Designing an antibody Fv against a Mobiluncus Fic family protein

This site posed a problem of mixed chemistry. Glutamates and an arginine lay close together on a helical surface, flanked by leucines, tyrosines and exposed backbone. A binder had to accommodate both kinds of charge while fitting the nonpolar surface around them.

The target was a Fic family protein from Mobiluncus, possibly a single domain of it: MLLIRLGGHDPSPPQVTTQVERLLEKLKAGQELSAKELIDSLRLASCAYFRKAYMVPALESGLIGMTIPDKPQS

The starting antibody Fv was: VH: EVQLLESGGGLVQPGGSLRLSCAASGFTISDRRMAWVRQAPGKGLEWVSRILGSVDLTHYADSVKGRFTISRDNSKNTLYLQMNSLRAEDTAVYYCAGEEYIPVPGPDPDSYKYEVHWGQGTLVTVSS VL: DIQMTQSPSSLSASVGDRVTITCRASQSVYSRLAWYQQKPGKAPKLLIYKASSLQTGVPSRFSGSGSGTEFSLTISGLQPDDFATYYCQQMFRPPYTFGQGTKVEIK

Co-folded model of the target and the binder:
């Protein structure tokens, strides 16, 4: 399962859309959420729409990143 | 009840500085998009700046970039606009606005209700 | 930046008339468009969001339509309370620009 978190860089993208802004509002510093958790929180009807309008643009802009949960660490 | 109250407007000379405040009650400003919108006397609305709720992502209109800084103090639940190098064309009523996108079920893949609250504005006059 | 152009700049109409104000975006804003009403000395009041969604408490004589680059606000059965200036605002990406406004005057 991949998790989504805020990116660690200084954002300056001219293409930050309202959809991307809504996604960022669901993530707090240090928080990791699954795509399903974000889709549910945003009340979206389509997984494909979430990826196209929210996740992919935010990843390409460096505003979010993806992680794999590290279960052995604590 | 959501309320926004701007303050800090007044008369200032060209090249001067002024800091506007927008005190919020009825919601937590770090949970909302906060924006400044201005209106010169007899003119239309001009979007100035916004700060995104849970992160400090900021954007500015080109007309103010490099001179104005939007910020917030979460402990005071207050939004600020620091205005430096003021010019006559910055003369306007400055409004504070708070926005929220509330997800709702619906036939649209991206269904939401949009809420926005406005303050009543504070006048900034830049004149010799 | 996305430029928003309203037409007309002003209009005069009688109570009961149907009036239409248009707004054109310099590039697609999809359906991310809001319409505001403003009376002198007051903060703007949201009428329509997402191009066609009527805000709670706004009379049903107001309606919005369009997507992409072309949008319209229609007032069906103009009332004296509708004498105001109307603005569109694109809500797609910053800077979240407004149109220049349309002043509606009652004959």
């Amino acid at each position: 399962m991949l998790l989504i978190r805020l990116g660690g860089h200084d954002p300056s993208p001219p293409q930050v859309t309202t959809q991307v802004e809504r996604l960022l509002e669901k993530l707090k510093a240090g928080q990791e959420l699954s795509a399903k958790e974000l889709i549910d929180s945003l009340r979206l009807a389509s997984c494909a729409y979430f990826r196209k309008a929210y996740m992919v643009p935010a990843l390409e802009s460096g505003l979010i990143g993806m992680t794999i949960p590290d279960k052995p660490q604590s | 009840e959501v309320q926004l109250l701007e303050s800090g407007g007044g008369l200032v000379q060209p090249g001067g500085s002024l800091r506007l405040s927008c005190a919020a009650s009825g919601f937590t400003i770090s949970d909302r998009r906060m924006a400044w919108v201005r209106q010169a006397p007899g003119k239309g609305l001009e979007w100035v700046s916004r700060i995104l709720g849970s992160v400090d992502l900021t954007h500015y209109a080109d007309s103010v970039k490099g001179r104005f800084t939007i910020s917030r103090d979460n402990s005071k639940n207050t939004l600020y606009l620091q205005m430096n190098s003021l010019r006559a064309e910055d003369t306007a009523v400055y409004y504070c606005a708070g926005e929220e996108y509330i997800p709702v079920p619906g036939p649209d893949p991206d269904s939401y209700k949009y809420e926005v609250h406005w303050g009543q504005g504070t006048l900034v006059t830049v004149s010799s | 930046d996305i430029q928003m152009t309203q037409s007309p700049s002003s209009l005069s109409a009688s109570v009961g008339d149907r009036v239409t104000i248009t707004c054109r975006a310099s590039q697609s804003v999809y359906s991310r468009l809001a319409w505001y009403q403003q009376k002198p000395g007051k903060a703007p009041k949201l009428l329509i969001y997402k191009a066609s969604s009527l805000q709670t408490g706004v009379p049903s004589r107001f309606s919005g339509s369009g997507s992409g680059t072309e949008f319209s606000l229609t007032i069906s059965g103009l009332q004296p309370d509708d004498f105001a200036t109307y603005y569109c605002q694109q809500m797609f990406r910053p800077p979240y620009t407004f149109g220049q406004g349309t002043k509606v005057e009652i004959k």

All structures and outcomes here were computed, and none was checked by experiment. The prefixes H: and L: mark the binder's heavy and light chains, and unprefixed residues belong to the target. Numbering is sequential along each chain. The starting design served as the initial running best.

1. The first mutant changed G to A at position H:53, in CDR-H2, where glycine had grazed E25. It ranked about level with the running best and was not kept. Alanine packed against E25 and hydrogen-bonded to it through the backbone, and L:Y96 gained a hydrogen bond to T18, but these contacts brought no evident benefit.

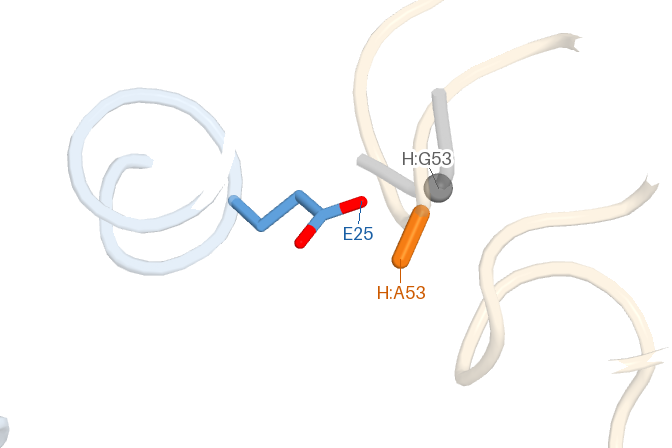
G to A at H:53 beside E25, with the old side chain gray, the new one orange and the target's residues blue. The close-ups each come from a single predicted structure, whose polar contacts are dashed; the text goes by what most predictions agree on, which may be fewer bonds.

2. This mutant combined S to D at H:54, P to S at H:103 and R to H at L:93. The serine had hydrogen-bonded to the E25 backbone, the proline had packed against L42 and R43, and the arginine had skimmed P14 through T17. It ranked far lower, with no reliable binding pose. An acid near E25 or a loosened CDR-H3 could have been responsible.

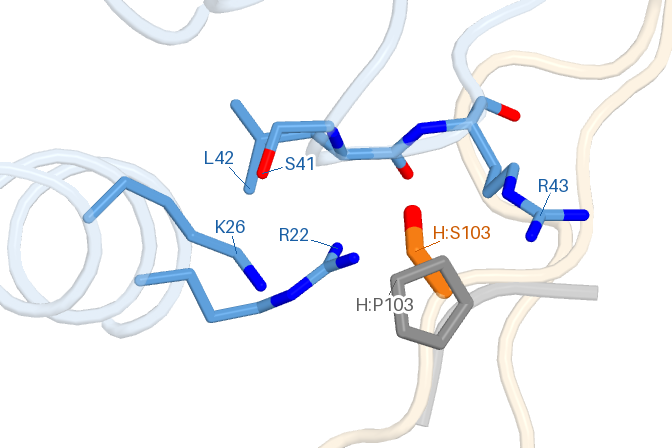
P to S at H:103, overlaid on the earlier pose near L42 and R43.

3. P to K at H:103 was joined by D to S at H:110 and P to S at L:94. H:P103 had rested on L42 and R43, while L:P94 had brushed P14, V16 and E21. H:D110 had formed a salt bridge with R22, hydrogen-bonded to Y49 and Y54, and packed against L44. Binding was predicted to be much weaker, and no convincing complex emerged. Removing an acid and adding a base probably suited this arginine-bearing surface poorly.

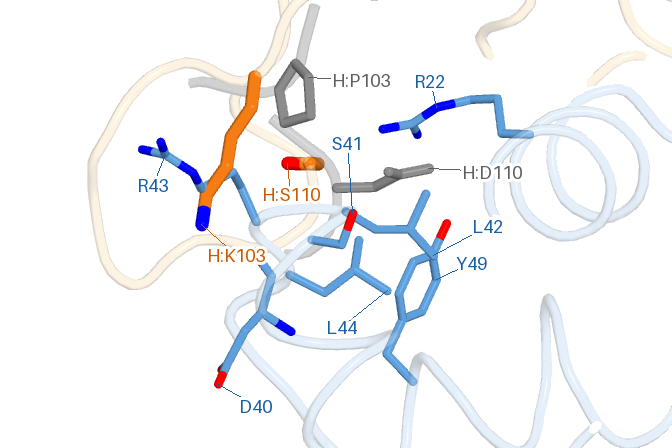
D to S at H:110 and P to K at H:103, overlaid on the earlier pose near R22, R43 and Y49.

4. The substitutions were S to Y at H:54, P to T at H:103, P to V at H:109 and S to G at H:111. H:S54 had bonded to E25 and H:P103 had covered L42 and R43. H:P109 had packed on Y49 and shared a backbone hydrogen bond with A45, whereas H:S111 had no lasting contact. The mutant underperformed badly in silico, and its placement was uncertain. Losing two prolines while gaining a glycine may have left CDR-H3 too flexible.

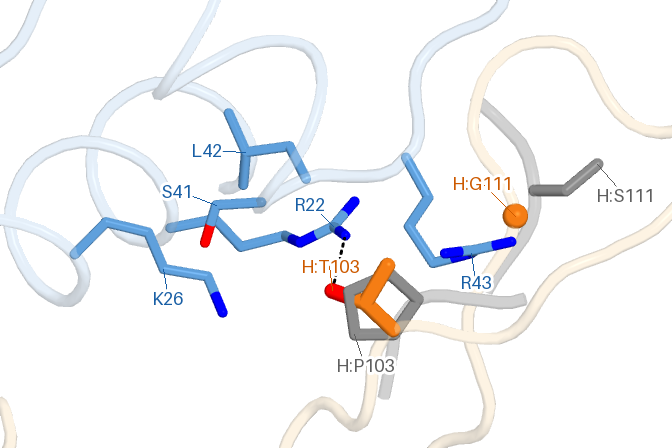
P to T at H:103 and S to G at H:111, with R22, L42 and R43.

5. P to E at H:105, on the fringe of R43, accompanied three CDR-L3 substitutions: M to N at L:91, F to L at L:92 and Y to T at L:96. The backbones of L:M91 and L:F92 had hydrogen-bonded to T18, L:F92 had packed on T17, and L:Y96 had bonded to E21. The set was expected to hurt severely and gave no dependable pose. So much remodelling may have shifted the backbone that held T18.

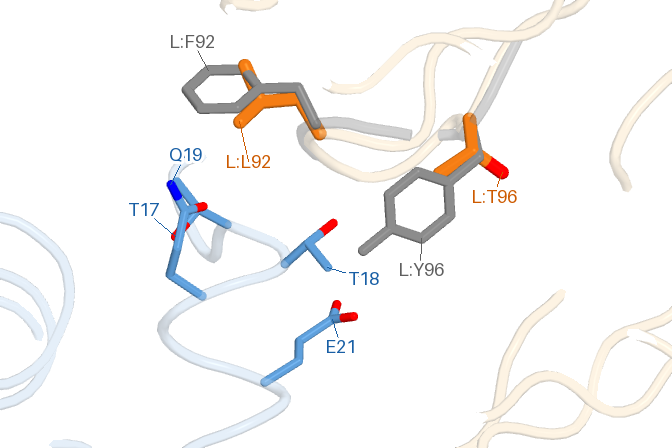
F to L at L:92 and Y to T at L:96, overlaid on the earlier pose near T17, T18 and E21.

6. L to P at H:52 replaced a side chain that had lain across E21, L24 and E25. The mutant ranked far lower and could not be placed with confidence. Proline lacks leucine's reach and constrains the backbone, so it probably sacrificed packing and may have distorted CDR-H2.

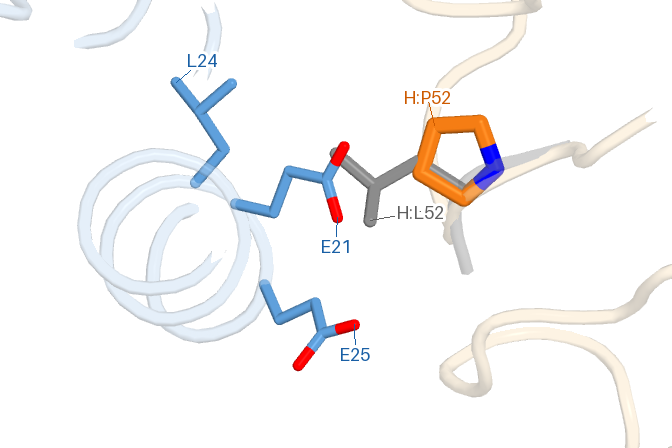
L to P at H:52, overlaid on the earlier pose near E21, L24 and E25.

7. G to A at H:53, beside E25, returned with Y to D at H:101, F to Y at L:92 and Y to K at L:96. H:Y101 had packed on T18 and R22, L:F92 had engaged T17 and T18, and L:Y96 had bonded to E21. Predicted to bind more tightly, this mutant became the running best. H:D101 formed a salt bridge with R22, H:A53 again engaged E25, and L:Y92 kept the T17 packing and backbone pairing with T18. L:K96 only grazed T18 and E21. Better charge matching was a plausible cause, although no substitution was shown to help alone.

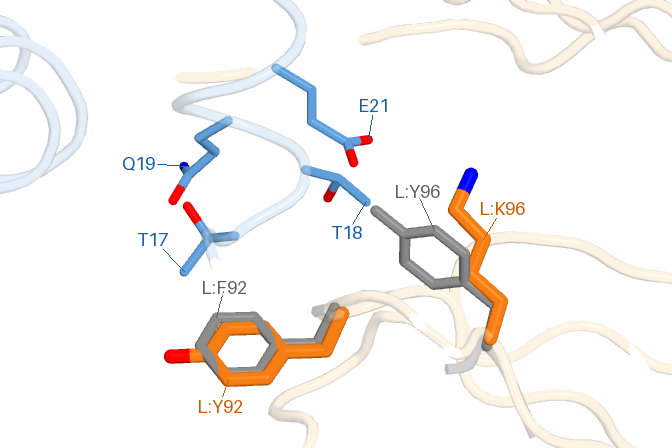
F to Y at L:92 and Y to K at L:96, with T17, T18 and E21.

8. Next came V to I at H:55, D back to Y at H:101 and R to N at L:93. The old residues had packed on L6, paired with R22 and packed on T17, respectively. The mutant underperformed by a wide margin in silico, without a credible pose. Losing the salt bridge may have contributed, but the starting design had tolerated H:Y101, so the other changes were also suspect.

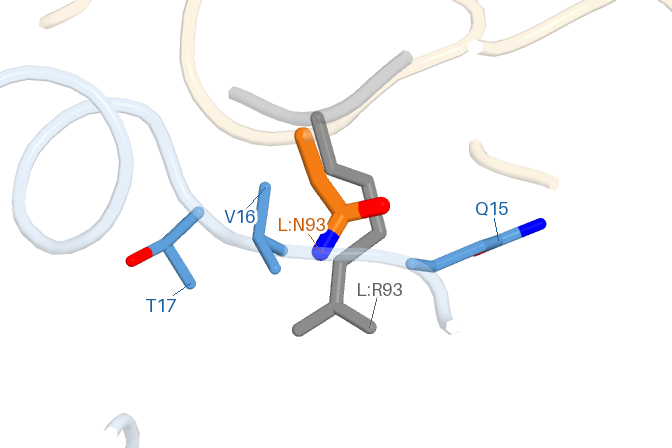
R to N at L:93, with Q15, V16 and T17.

9. L to V at H:52 and L to A at H:57 were combined with Y to D at L:92 and P to R at L:94. H:L52 had spanned E21, L24 and E25, and L:Y92 had engaged T17 and T18. H:L57 had lightly touched L24 and L63, as L:P94 had Q15, V16 and E21. The mutant ranked lower. L:R94 gained a salt bridge with E21 and hydrogen bonds to the P13 and V16 backbones, and H:A57 met P11. However, H:V52 reached only E21, and L:D92 held T18 but lost T17. The lost packing may have outweighed the new polar contacts.

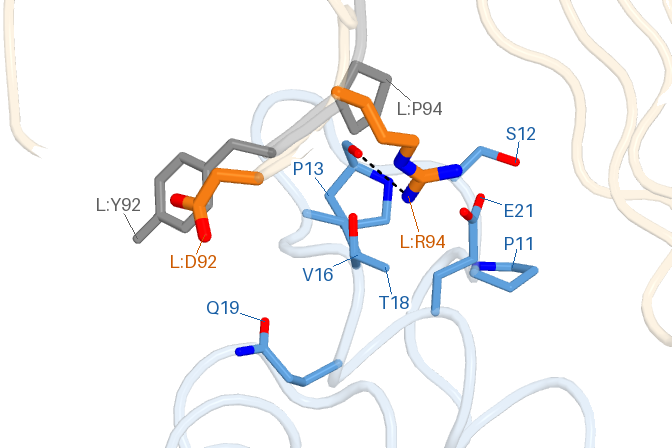
P to R at L:94 and Y to D at L:92, with P13, V16, T18 and E21.

10. This mutant carried R to K at H:32, D to E at H:108 and M to L at L:91. Neither heavy-chain residue had a persistent target contact, while the L:M91 backbone had bonded to T18. It outperformed the running best in silico and replaced it. The substituted positions behaved as before, but H:R33 now packed on E21, H:L57 packed on L24, and L:Y92 strengthened its network of modelled hydrogen bonds to T18. The direct contacts did not explain the gain, which may have reflected subtle loop repositioning.

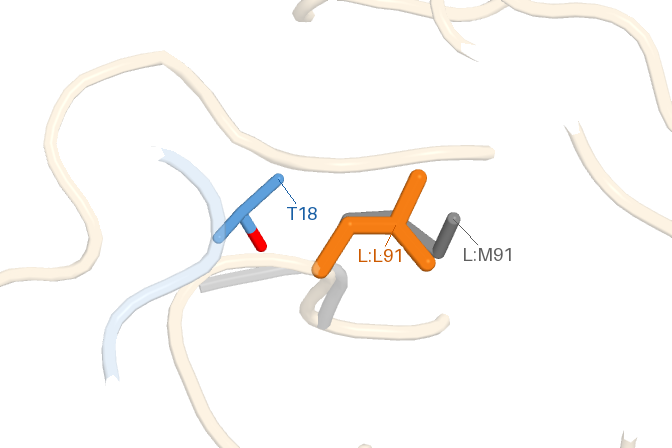
M to L at L:91, beside T18.

11. R to W at H:33, in CDR-H1, replaced an arginine that had formed salt bridges with E21 and E25. The predicted binding was far weaker, and no trustworthy pose remained. A bulky, neutral ring could not balance those carboxylates and may also have crowded the helix.

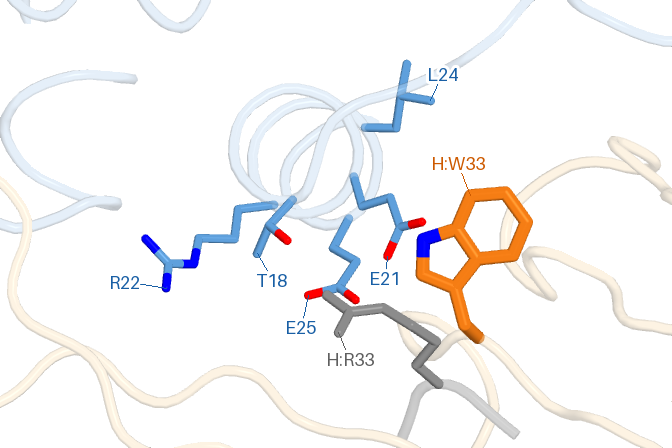
R to W at H:33, with E21, R22 and E25.

12. R to K at H:50, D to L at H:110 and P to E at L:94 were tested together. H:R50 had paired with E21, and L:P94 had skimmed V16 and E21. H:D110 had engaged Q19, R22, L44, Y49 and Y54. These substitutions were expected to hurt greatly. H:K50 kept its salt bridge, but H:L110 made no lasting contact. L:E94 bonded to the V16 backbone while sitting close to the like charge of E21, and H:R33 approached R22. The lost polar network and these repulsions were the likely costs.

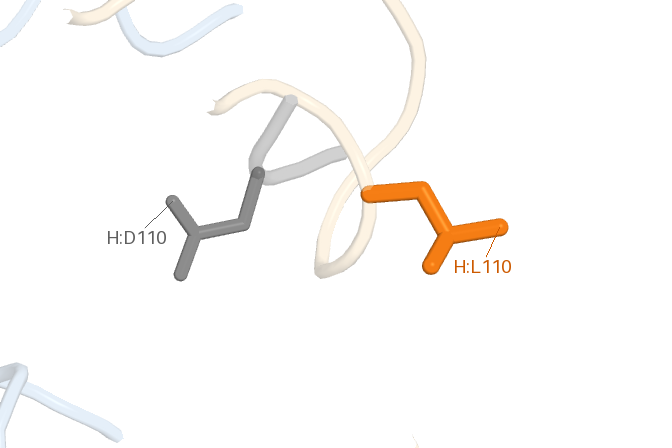
D to L at H:110, with the earlier binder overlaid on the new pose and no target residue near enough to draw.

13. R to L at H:50, on its own, altered a salt-bridge partner of E21. The mutant was predicted to bind more weakly. Leucine scarcely reached E21, and H:R33 lost its packing there, although H:P109 gained a backbone bond to A45. The result suggested that E21 favored a positive partner here despite having others nearby.

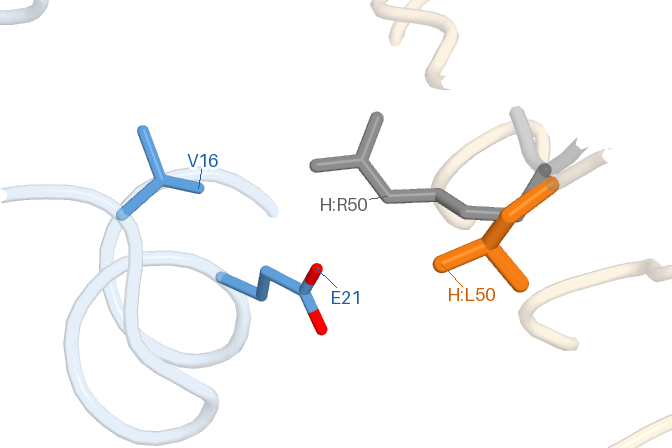
R to L at H:50, with V16 and E21.

14. L to G at H:52 and A to T at H:53 came with K to W at L:96. The leucine had covered E21, L24 and E25, and the alanine had engaged E25. The lysine by now formed a salt bridge with E21. The mutant ranked far lower, with no well-defined pose. It probably suffered from losing both nonpolar packing and a countercharge at the same helix.

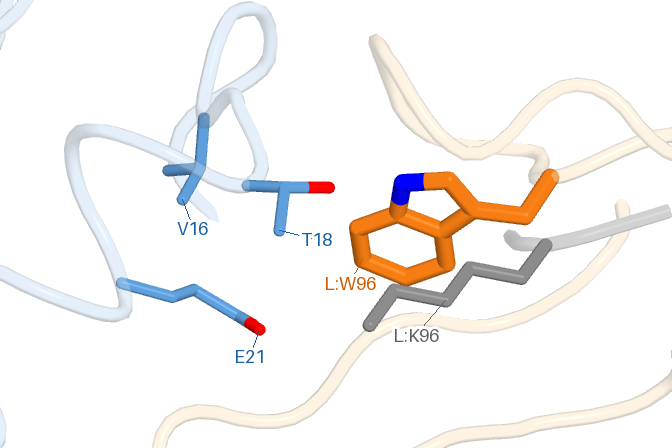
K to W at L:96, with V16, T18 and E21.

15. The substitutions were T to R at H:58, D to N at H:110 and Y to F at H:112. H:T58 had grazed P11, H:D110 had linked R22 with Q19, Y49 and Y54, and H:Y112 had packed on R22. Much weaker binding was predicted, and the complex was poorly defined. Asparagine resembles aspartate in shape but lacks its charge, which suggested, without proving, that the charge mattered.

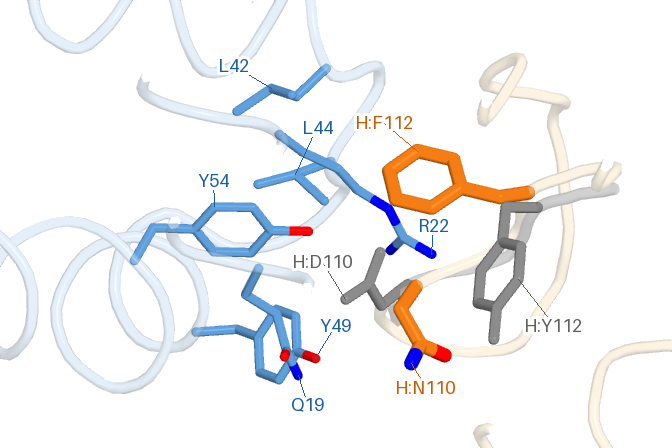
D to N at H:110 and Y to F at H:112, with R22, Y49 and Y54.

16. R to N at L:32, in CDR-L1, replaced an arginine that had packed on Q19 and lain near R22. The substitution was expected to help, and the mutant became the running best. Asparagine merely brushed T18. H:P109 gained a backbone bond to A45, while hydrogen bonds from H:D110 to Q19 and from L:L91 to T18 disappeared, as did H:L57 packing on L24. Relief of repulsion from R22 probably outweighed these losses.

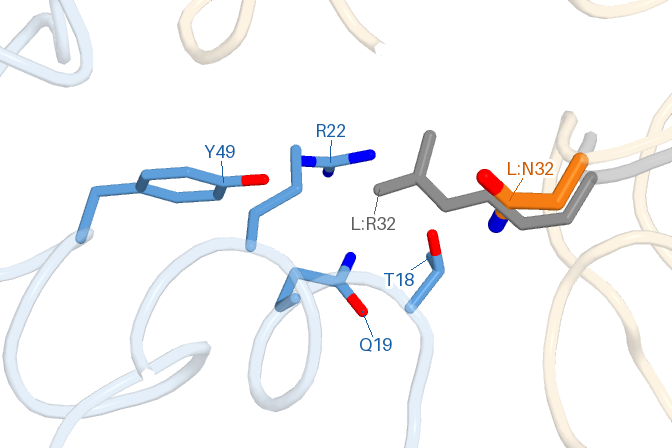
R to N at L:32, with T18, Q19 and R22.

17. This mutant combined S to R at H:54, V to A at H:55 and Y to F at L:92. The serine had grazed E25, the valine had packed on L6, and the tyrosine had engaged T17 and T18. It underperformed in silico. H:R54 bonded to the E25 backbone and L:F92 preserved the tyrosine's contacts, but H:A55 no longer reached L6. That lost packing was the most visible candidate for the decline.

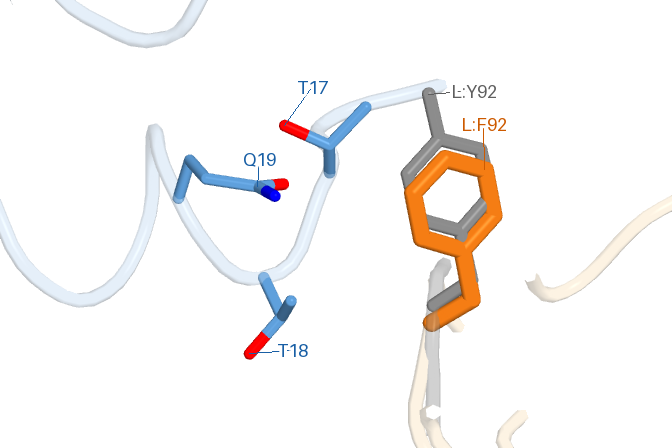
Y to F at L:92, with T17, T18 and Q19.

18. V to W at H:104 was combined with Y to E at L:92 and R to T at L:93. The valine had lightly touched R43, the tyrosine had engaged T17 and T18, and the arginine had packed on T17 and bonded to Q15. The mutant ranked far lower, and no reliable pose was found. CDR-L3 may have lost its hold around T17, or the tryptophan may have crowded CDR-H3.

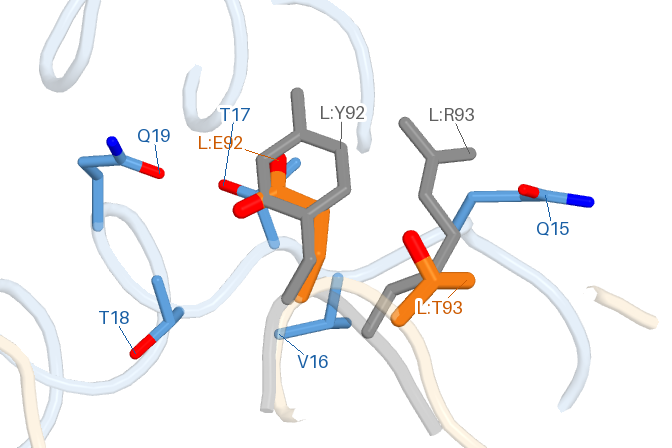
Y to E at L:92 and R to T at L:93, overlaid on the earlier pose near Q15, T17 and T18.

The best design overall was mutant 16, which also carried the substitutions of mutants 7 and 10. It ranked far higher than the start, and its interface was predicted with moderate confidence. Its sequence was: VH: EVQLLESGGGLVQPGGSLRLSCAASGFTISDKRMAWVRQAPGKGLEWVSRILASVDLTHYADSVKGRFTISRDNSKNTLYLQMNSLRAEDTAVYYCAGEEDIPVPGPEPDSYKYEVHWGQGTLVTVSS VL: DIQMTQSPSSLSASVGDRVTITCRASQSVYSNLAWYQQKPGKAPKLLIYKASSLQTGVPSRFSGSGSGTEFSLTISGLQPDDFATYYCQQLYRPPKTFGQGTKVEIK

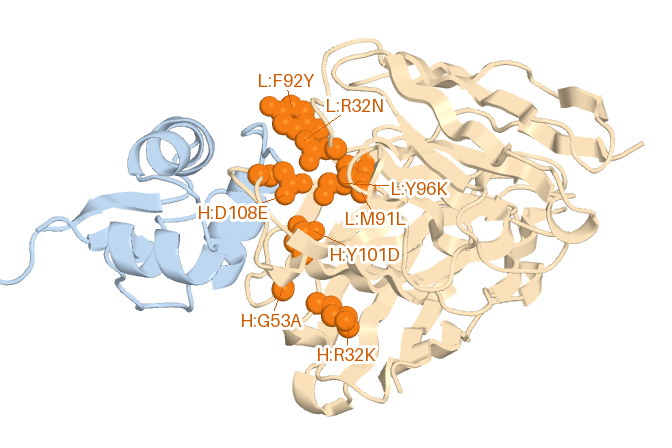
The whole final complex, with the target pale blue, the binder pale orange and side chains that differ from the start as orange spheres.

The predictions favored a binder that matched the site's charges locally. E21 and E25 called for positive side chains, led by H:R33 and H:R50, with L:K96 also pairing with E21. R22 was met by the acids H:D101 and H:D110, the latter also bonding to Y49 and Y54, and a neutral asparagine was preferred to arginine at nearby L:32.

Around these charges, the models favored a full-sized leucine at H:52 against L24 and the flanking glutamates. With less certainty, since these were changed only in combinations, they supported valine at H:55 against L6, prolines at H:103 and H:109 against L42, R43 and Y49, and an aromatic at L:92 covering T17 while its backbone held T18. The changes to avoid were those that placed like charges together, neutralized a salt-bridge partner or traded close packing for peripheral polar contacts.